# A nanobody against elongation factor Ts

The target is elongation factor Ts from an Actinomycetes bacterium, possibly a single domain of it: MIDGYSHPPANKLGVLVQVRGGSDEIARKLAMHIAASPATRWIGREDVPEDVVTAEREIYTNSDEVQSKPEQAREKIVEGMLNKRFFAEQVLVDQPWIHETSKSVGEVLGEQGAEVLEFERLQLG

The starting binder is a 113-residue nanobody: QVQLQESGGGLVQAGGSLRLSCAASGNTDRLFIMGWYRQAPGKEREFVAAIAGEDGAFYADSVKGRFTISRDNAKNTVYLQMNSLKPEDTAVYYCASRMQEYWGQGTQVTVSS

Modelled complex:
């Protein structure tokens, strides 16, 4: 299924999404979510290049915030930061669902037996 | 891995037509959305047209009504028919796929007045 969204006022933005399974309504809501989430770069964690994840983890590890903690706690804190500040921001299925932020996109898709195969943002105007 | 190869560019007078082709090779089973982009000298790359599936076609406002995107899935090839060409259509045209992860090398289109 393919759906689009025009983003007023100055620039006309379309979002196309290919969804296997689910309903036309879930595809429409997903296109709206993607349009509202400009930081989205990947569909799933498996799509993120390993060197990108490694670089991000290193940034958090070397941060003053992490270095001020007991050494034995740092790894767990860094993984939590990675989940919340990187994956939940840039990976579609990890994002809070804009239509019900208590659930992730992945949880909503799973409940409806749906899978995102591709998406694209198009600058129409 | 997917490889994209554009062809069909060239020099044409204003009002003329060209047909661009984008041949895809490699692992092509997940190329549902394919697009054409262009970059003129000194400008940012801009969207031209996209096709989703067999005939879901989408166009930038600047080319709507003059350009037609189509595809032949048996040949893994996407086409851009460009009619009523204008000097402002002069650019390198790129084919792209899968959230712009794969790009061709581009084909030059030059429209003379």
């Amino acid at each position: 299924m393919i759906d689009g969204y025009s983003h007023p006022p100055a620039n006309k933005l379309g979002v196309l999404v290919q969804v296997r399974g689910g309903s036309d309504e879930i595809a429409r809501k997903l296109a709206m979510h993607i349009a509202a989430s400009p930081a989205t770069r990947w569909i799933g964690r498996e799509d993120v290049p390993e060197d990108v994840v490694t670089a991000e983890r290193e940034i958090y590890t070397n941060s003053d915030e992490v270095q001020s903690k007991p050494e034995q706690a740092r790894e767990k804190i860094v993984e939590g930061m990675l989940n919340k500040r990187f994956f939940a921001e840039q990976v579609l299925v990890d994002q809070p669902w804009i239509h019900e932020t208590s659930k992730s996109v992945g949880e909503v898709l799973g409940e409806q037996g749906a899978e995102v195969l591709e998406f694209e943002r198009l600058q129409l105007g | 891995q997917v490889q994209l190869q554009e062809s069909g560019g060239g020099l044409v007078q204003a009002g003329g037509s060209l047909r661009l082709s984008c041949a895809a090779s490699g692992n092509t089973d997940r190329l549902f959305i394919m697009g054409w982009y262009r970059q003129a000298p000194g400008k940012e790359r801009e969207f031209v047209a996209a096709i989703a599936g067999e005939d879901g076609a989408f166009y930038a406002d600047s080319v709507k009504g003059r350009f037609t995107i189509s595809r032949d899935n048996a040949k893994n090839t996407v086409y851009l028919q460009m009619n009523s060409l204008k000097p402002e259509d002069t650019a390198v045209y790129y084919c792209a796929s899968r959230m712009q992860e794969y790009w061709g090398q581009g084909t030059q289109v030059t429209v003379s007045s």

The site lies mostly on target strands, where hydrophobic Ile2, Leu16 and Leu122 sit alongside acidic Glu118 and Glu120. Target loops contribute Arg41, Ile43 and Leu124. The nanobody meets this surface with its framework and its three binding loops, CDR1, CDR2 and CDR3.

All structures and outcomes here are computed predictions, untested by experiment. Each mutant carries substitutions in the parent, the best binder so far. Residues are numbered sequentially along each chain, without an antibody numbering scheme.

## The binding loops across the target strands

Problem: Do p.Phe32Ser, p.Ala50Phe and p.Gln100Val together compromise binding relative to the parent?

Solution: Yes, severely, in the prediction. In the parent, CDR1 Phe32 rests against target Ile2 and Gln18, CDR2 Ala50 meets target Leu122, and CDR3 Gln100 hydrogen-bonds to target Glu120. The mutant cannot be placed reliably. Lost packing, crowding or the missing polar group could each contribute.

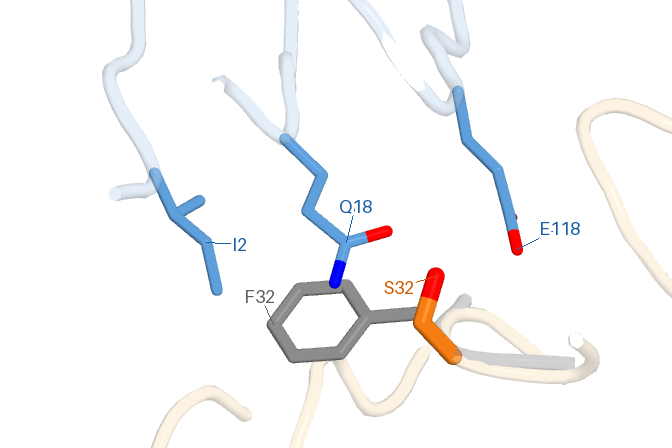
Binder p.Phe32Ser is overlaid on the parent's pose, with the old side chain gray, the new one orange, and target Ile2, Gln18 and Glu118 blue. Dashes in these pictures mark polar contacts in a single prediction; the text goes by what most predictions agree on, which may be fewer bonds.

Problem: Do p.Leu31Asp, p.Phe32Leu and p.Arg98Tyr strengthen or weaken the complex?

Solution: They greatly weaken the modelled complex, leaving no dependable pose. The parent's Leu31 in CDR1 and Arg98 in CDR3 both graze target Glu118. Adding an acid and removing a positive charge may suit this acidic patch poorly, though the ring of binder Phe32 disappears too.

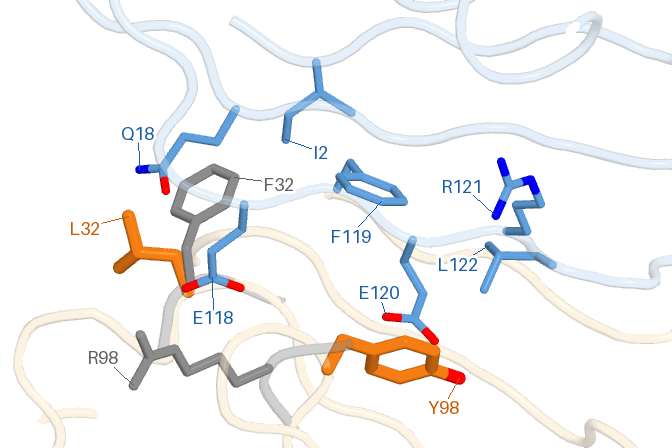
Binder p.Arg98Tyr and p.Phe32Leu are overlaid on the parent's pose near target Ile2, Gln18, Glu118 and Glu120.

Problem: Would you keep or drop a mutant with p.Glu54Asp, p.Gly56Ser and p.Met99Arg?

Solution: Keep it; predicted binding improves, and it becomes the parent. In CDR3, Arg99 retains methionine's packing against target Ile43 and Phe119, adding a salt bridge to target Glu118 and a hydrogen bond to the backbone of target Arg41. CDR1 trades backbone hydrogen bonds for packing. CDR2 Asp54 and Ser56 make little or no contact, so arginine is the likeliest contributor, although this mutant does not isolate it.

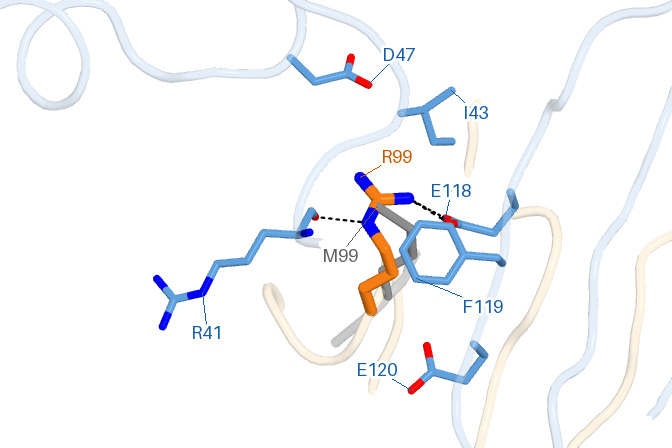
Binder p.Met99Arg is shown with target Arg41, Ile43, Glu118 and Phe119.

Problem: Would a mutant with p.Arg30Tyr, p.Tyr59Phe and p.Gln100Glu bind better or worse than the parent?

Solution: Worse, by prediction. Two hydrogen bonds vanish, from CDR1 Arg30 to the backbone of target Leu117 and from binder Gln100 to target Glu120. Framework Asp61 also loses a salt bridge to target Lys12, while CDR2 position 59 still only brushes target Leu124. The lost polar contacts and more negative charge may both matter.

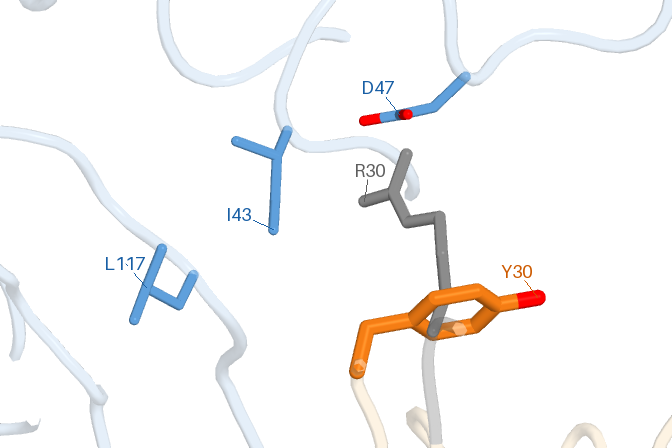
Binder p.Arg30Tyr appears with target Ile43, Asp47 and Leu117.

Problem: Suppose p.Arg30Thr, p.Ile33Arg and p.Phe58Trp are present. Does the nanobody become a poorer binder?

Solution: Yes, it is predicted to be far poorer, with no trustworthy pose. The parent's Ile33 in CDR1 nestles against target Leu16, Glu118, Phe119 and Glu120. A long, charged arginine may not fit there, but the changes to binder Arg30 and Phe58 could also be responsible.

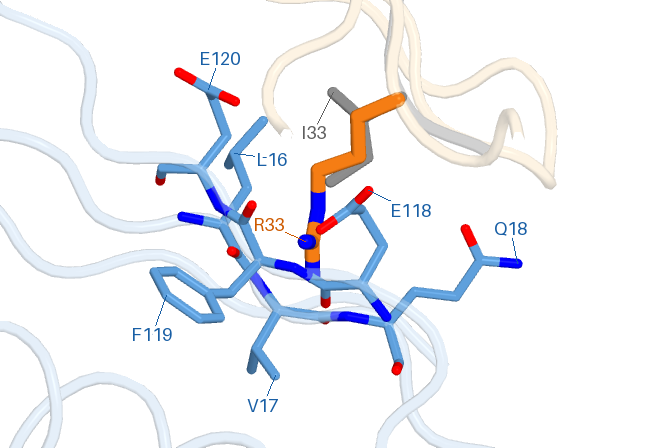
Binder p.Ile33Arg is overlaid on the parent's pose beside target Leu16, Glu118, Phe119 and Glu120.

## The leucine patch and the glutamate pair

Problem: Does p.Phe58Val compromise binding relative to the parent?

Solution: No, predicted binding improves, and valine is carried forward. This CDR2 position keeps its contact with target Leu16 and shifts from target Leu122 to Leu124. A smaller hydrophobic side chain may settle more easily among these leucines. The contacts alone do not explain the gain, since binder Ala50 loses packing and binder Gln100 loses its hydrogen bond.

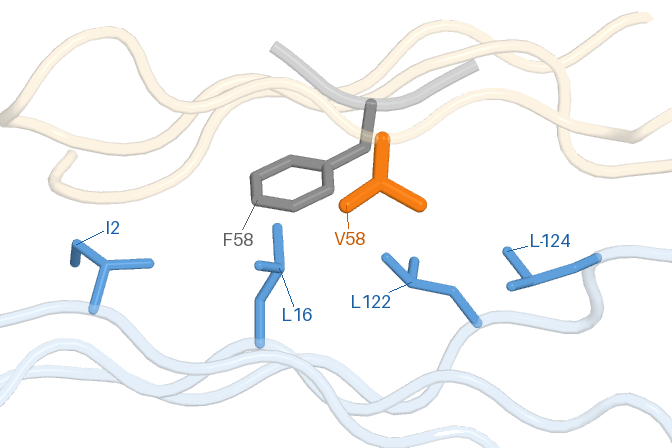
Binder p.Phe58Val is shown with target Leu16, Leu122 and Leu124.

Problem: Does p.Arg99Met strengthen or weaken the complex?

Solution: It weakens the predicted complex. Methionine still lies against target Ile43 and Phe119, but cannot supply the salt bridge to target Glu118 or the hydrogen bond to target Arg41. New backbone hydrogen bonds elsewhere do not appear to compensate. This lone reversal suggests that arginine's charged tip matters.

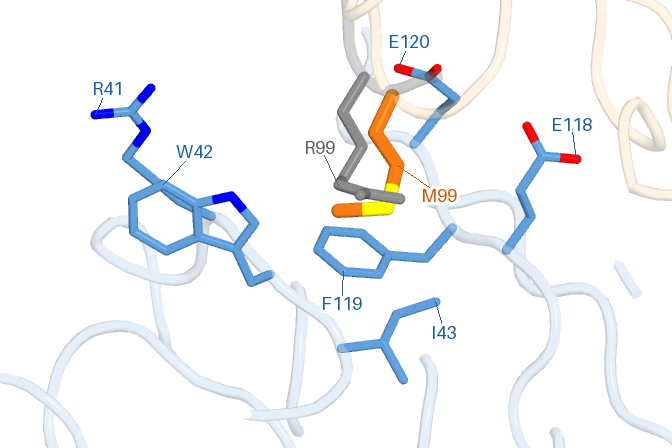
Binder p.Arg99Met appears with target Arg41, Ile43, Glu118 and Phe119.

Problem: Would you keep or drop a mutant with p.Ala50Leu, p.Ser56His and p.Arg99Ser?

Solution: Drop it; predicted binding suffers badly, and its placement is uncertain. Serine is too short to reproduce the side-chain contacts of binder Arg99, while two small CDR2 residues in light contact with the target grow larger. Lost attraction and added crowding are both plausible.

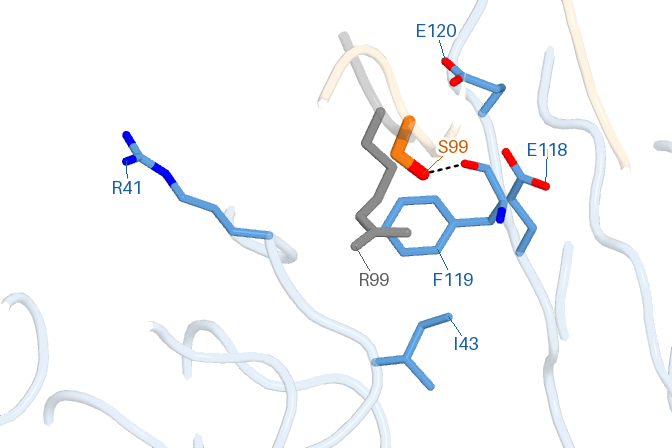
Binder p.Arg99Ser is shown with target Arg41, Glu118 and Phe119.

Problem: Would the p.Arg99Lys mutant bind better or worse than the parent?

Solution: It is expected to bind worse. Lysine preserves the positive charge and the hydrogen bond to target Arg41, yet loses the salt bridge to target Glu118 and the packing against target Ile43. Arginine's broad guanidinium group can probably engage both polar partners in a way that a single amino group cannot.

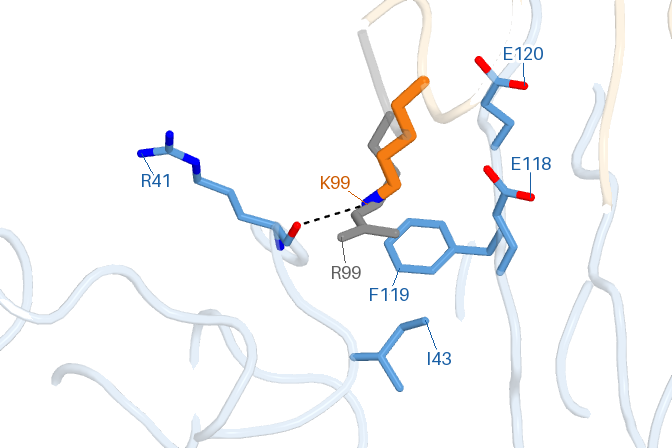
Binder p.Arg99Lys appears with target Arg41, Ile43 and Glu118.

Problem: Suppose p.Arg98Pro is present. Does the nanobody become a poorer binder?

Solution: No, it is predicted to be a better one, and it becomes the parent. Binder Arg98 only skims target Asp47, Glu118 and Glu120, whereas proline presses against target Glu120. Binder Ile33 gains contact with target Val17, and binder Ala50 and Val58 with target Leu122, although binder Arg99 loses some packing. Proline's restricted backbone may hold CDR3 in a useful shape.

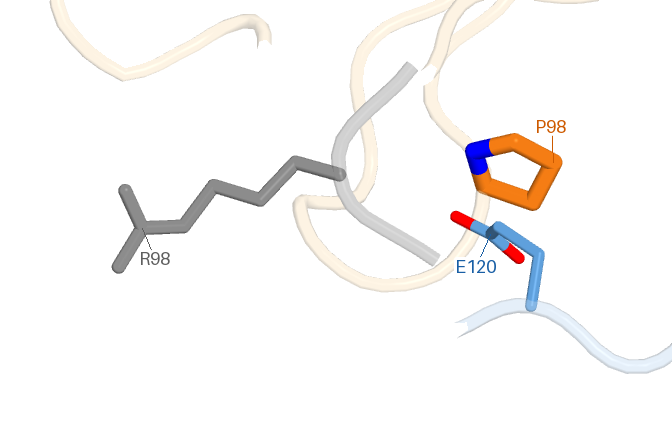
Binder p.Arg98Pro is shown by target Glu120, with the old binder overlaid on the new pose.

Problem: Does p.Ala50Phe alone compromise binding?

Solution: Yes, predicted binding falls sharply. The ring reaches target Glu120 as well as Leu122, and contacts appear elsewhere, but binder Ile33 and Arg99 both lose their packing against target Glu120. Bulk here seems to disturb the fit of neighbouring residues, so extra contacts need not mean a better interface.

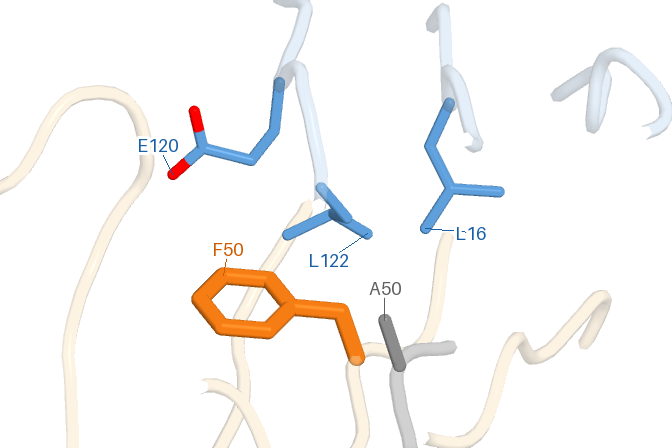
Binder p.Ala50Phe appears with target Leu16, Glu120 and Leu122.

Problem: Do p.Tyr59Phe, p.Pro98Leu and p.Arg99Asn strengthen or weaken the complex?

Solution: They weaken it greatly in the prediction, and no reliable pose emerges. CDR3 gives up both proline's constraint and arginine's charge. That seems a likelier cause than removing the hydroxyl of binder Tyr59, which hardly meets the target, but the effects cannot be separated.

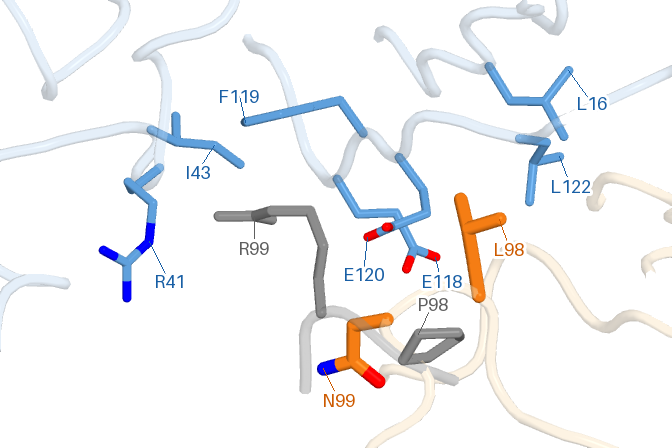
Binder p.Arg99Asn and p.Pro98Leu are shown with target Arg41, Glu118, Phe119 and Glu120.

## CDR2 and the target's N-terminal strands

Problem: Would you keep or drop a mutant with p.Phe32Tyr, p.Asp54Ser and p.Val58Met?

Solution: Keep it; computed binding improves, and all three pass into the parent. Binder Met58 lies across target Gly14, Val15, Leu16 and Leu122, suggesting that a flexible hydrophobic chain follows this surface well. Binder Tyr32 keeps phenylalanine's contacts, Ser54 makes no lasting contact, and Ser56 now meets target Ile2. Methionine shows the clearest change, but cannot take sole credit.

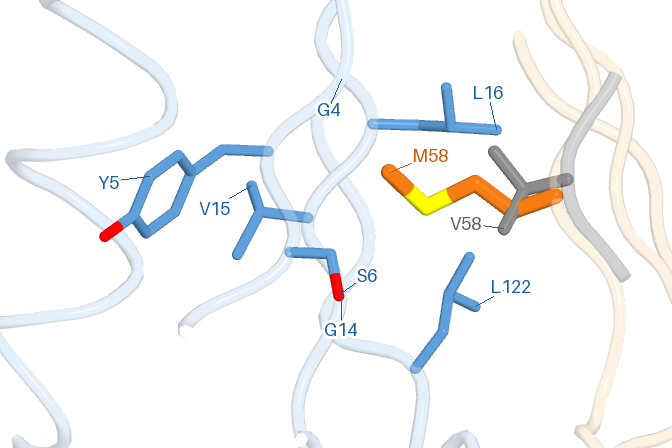
Binder p.Val58Met appears with target Gly14, Val15, Leu16 and Leu122.

Problem: Would the p.Ser56Thr mutant bind better or worse than the parent?

Solution: Neither; predicted binding is about the same, so serine stays. Threonine exchanges packing against target Ile2 for glancing contacts with target Met1 and Leu16. This position appears to tolerate either small polar residue.

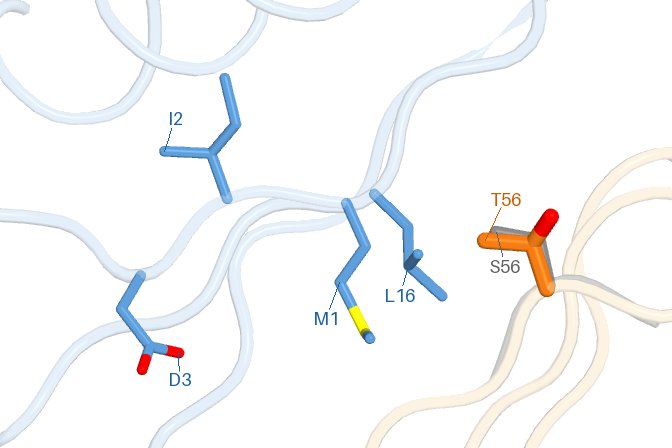
Binder p.Ser56Thr is shown with target Met1, Ile2 and Leu16.

## CDR3 along the acidic strand

Problem: Suppose p.Pro98Ser is present. Does the nanobody become a poorer binder?

Solution: Yes, as modelled. Serine gains a hydrogen bond to target Glu118, but binder positions 98 and 99 both stop packing against target Glu120. The new bond apparently fails to repay the loss of proline's fit or rigidity.

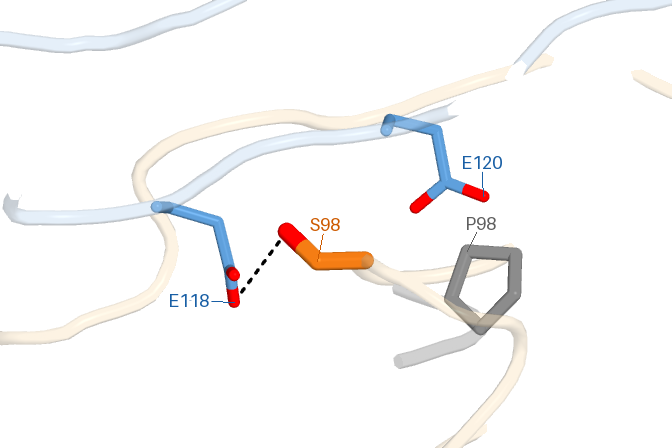
Binder p.Pro98Ser appears with target Glu118 and Glu120.

Problem: Does p.Arg99Ala compromise binding relative to the parent?

Solution: Yes, it is predicted to. Alanine keeps the backbone hydrogen bond to target Glu120, but loses the polar links to target Arg41 and Glu118 and the contact with target Phe119. A methyl group offers neither the reach nor the charge that this site seems to favor.

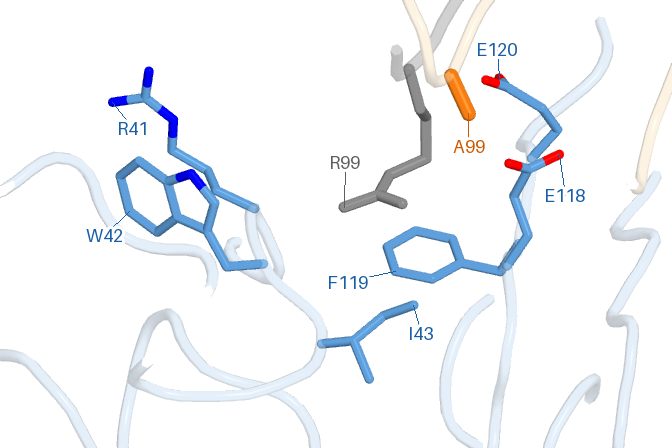
Binder p.Arg99Ala is shown with target Arg41, Glu118, Phe119 and Glu120.

Problem: Do p.Ile51Val, p.Gly53Pro and p.Arg99Leu strengthen or weaken the complex?

Solution: They weaken the modelled complex. In CDR2, Val51 grazes target Leu16 as isoleucine does, and Pro53 gains packing against target Gln18. Binder Leu99 meets target Ile43 and Phe119 without arginine's side-chain bonds. That loss probably outweighs new hydrogen bonds elsewhere, though the CDR2 substitutions may share the blame.

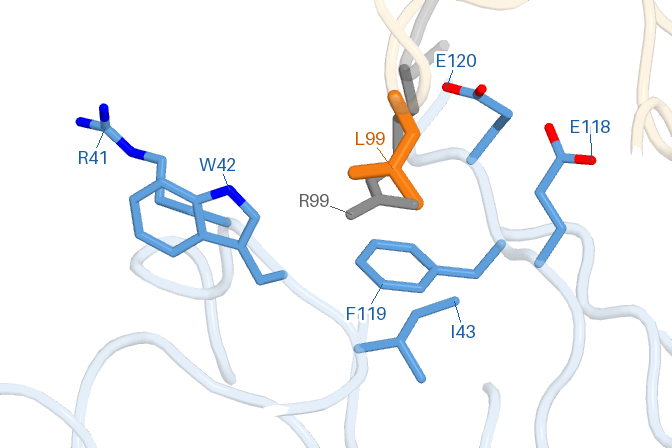
Binder p.Arg99Leu appears with target Arg41, Ile43, Glu118 and Phe119.

## The whole interface

The best design is predicted to bind far better than the start, with a confidently modelled interface. It carries p.Phe32Tyr, p.Glu54Ser, p.Gly56Ser, p.Phe58Met, p.Arg98Pro and p.Met99Arg.

Its sequence is: QVQLQESGGGLVQAGGSLRLSCAASGNTDRLYIMGWYRQAPGKEREFVAAIAGSDSAMYADSVKGRFTISRDNAKNTVYLQMNSLKPEDTAVYYCASPRQEYWGQGTQVTVSS

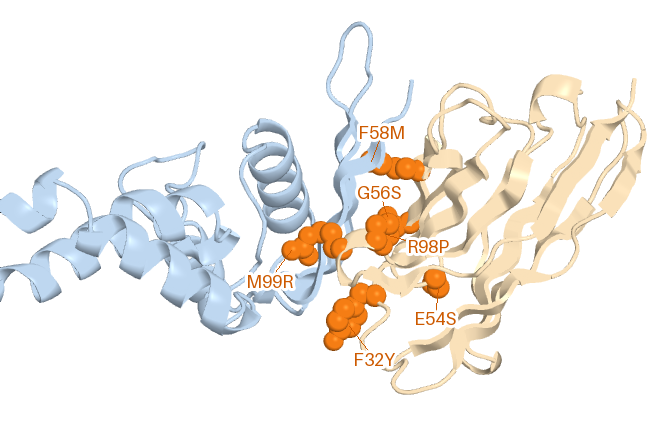
The final complex shows the target in pale blue and the binder in pale orange, with side chains that differ from the start as orange spheres.

At the acidic strand, the predictions favor binder Arg99, which links target Glu118 and the backbone of target Arg41, with binder Pro98 seated against target Glu120. They also favor retaining Ile33 and an aromatic residue at position 32 in CDR1, although that evidence comes only from combined substitutions.

Over the target's leucines, the favored binder has a small Ala50 and a nonaromatic hydrophobic residue at position 58, such as valine or methionine. Framework Phe47 and Asp61, never varied, add packing and a backbone hydrogen bond at target Leu124. Binder position 56 accepts serine or threonine.

The predictions argue against bulk at binder position 50, serine in place of Pro98, and replacing Arg99, even with lysine. More tentatively, they discourage adding negative charge opposite the target's glutamates.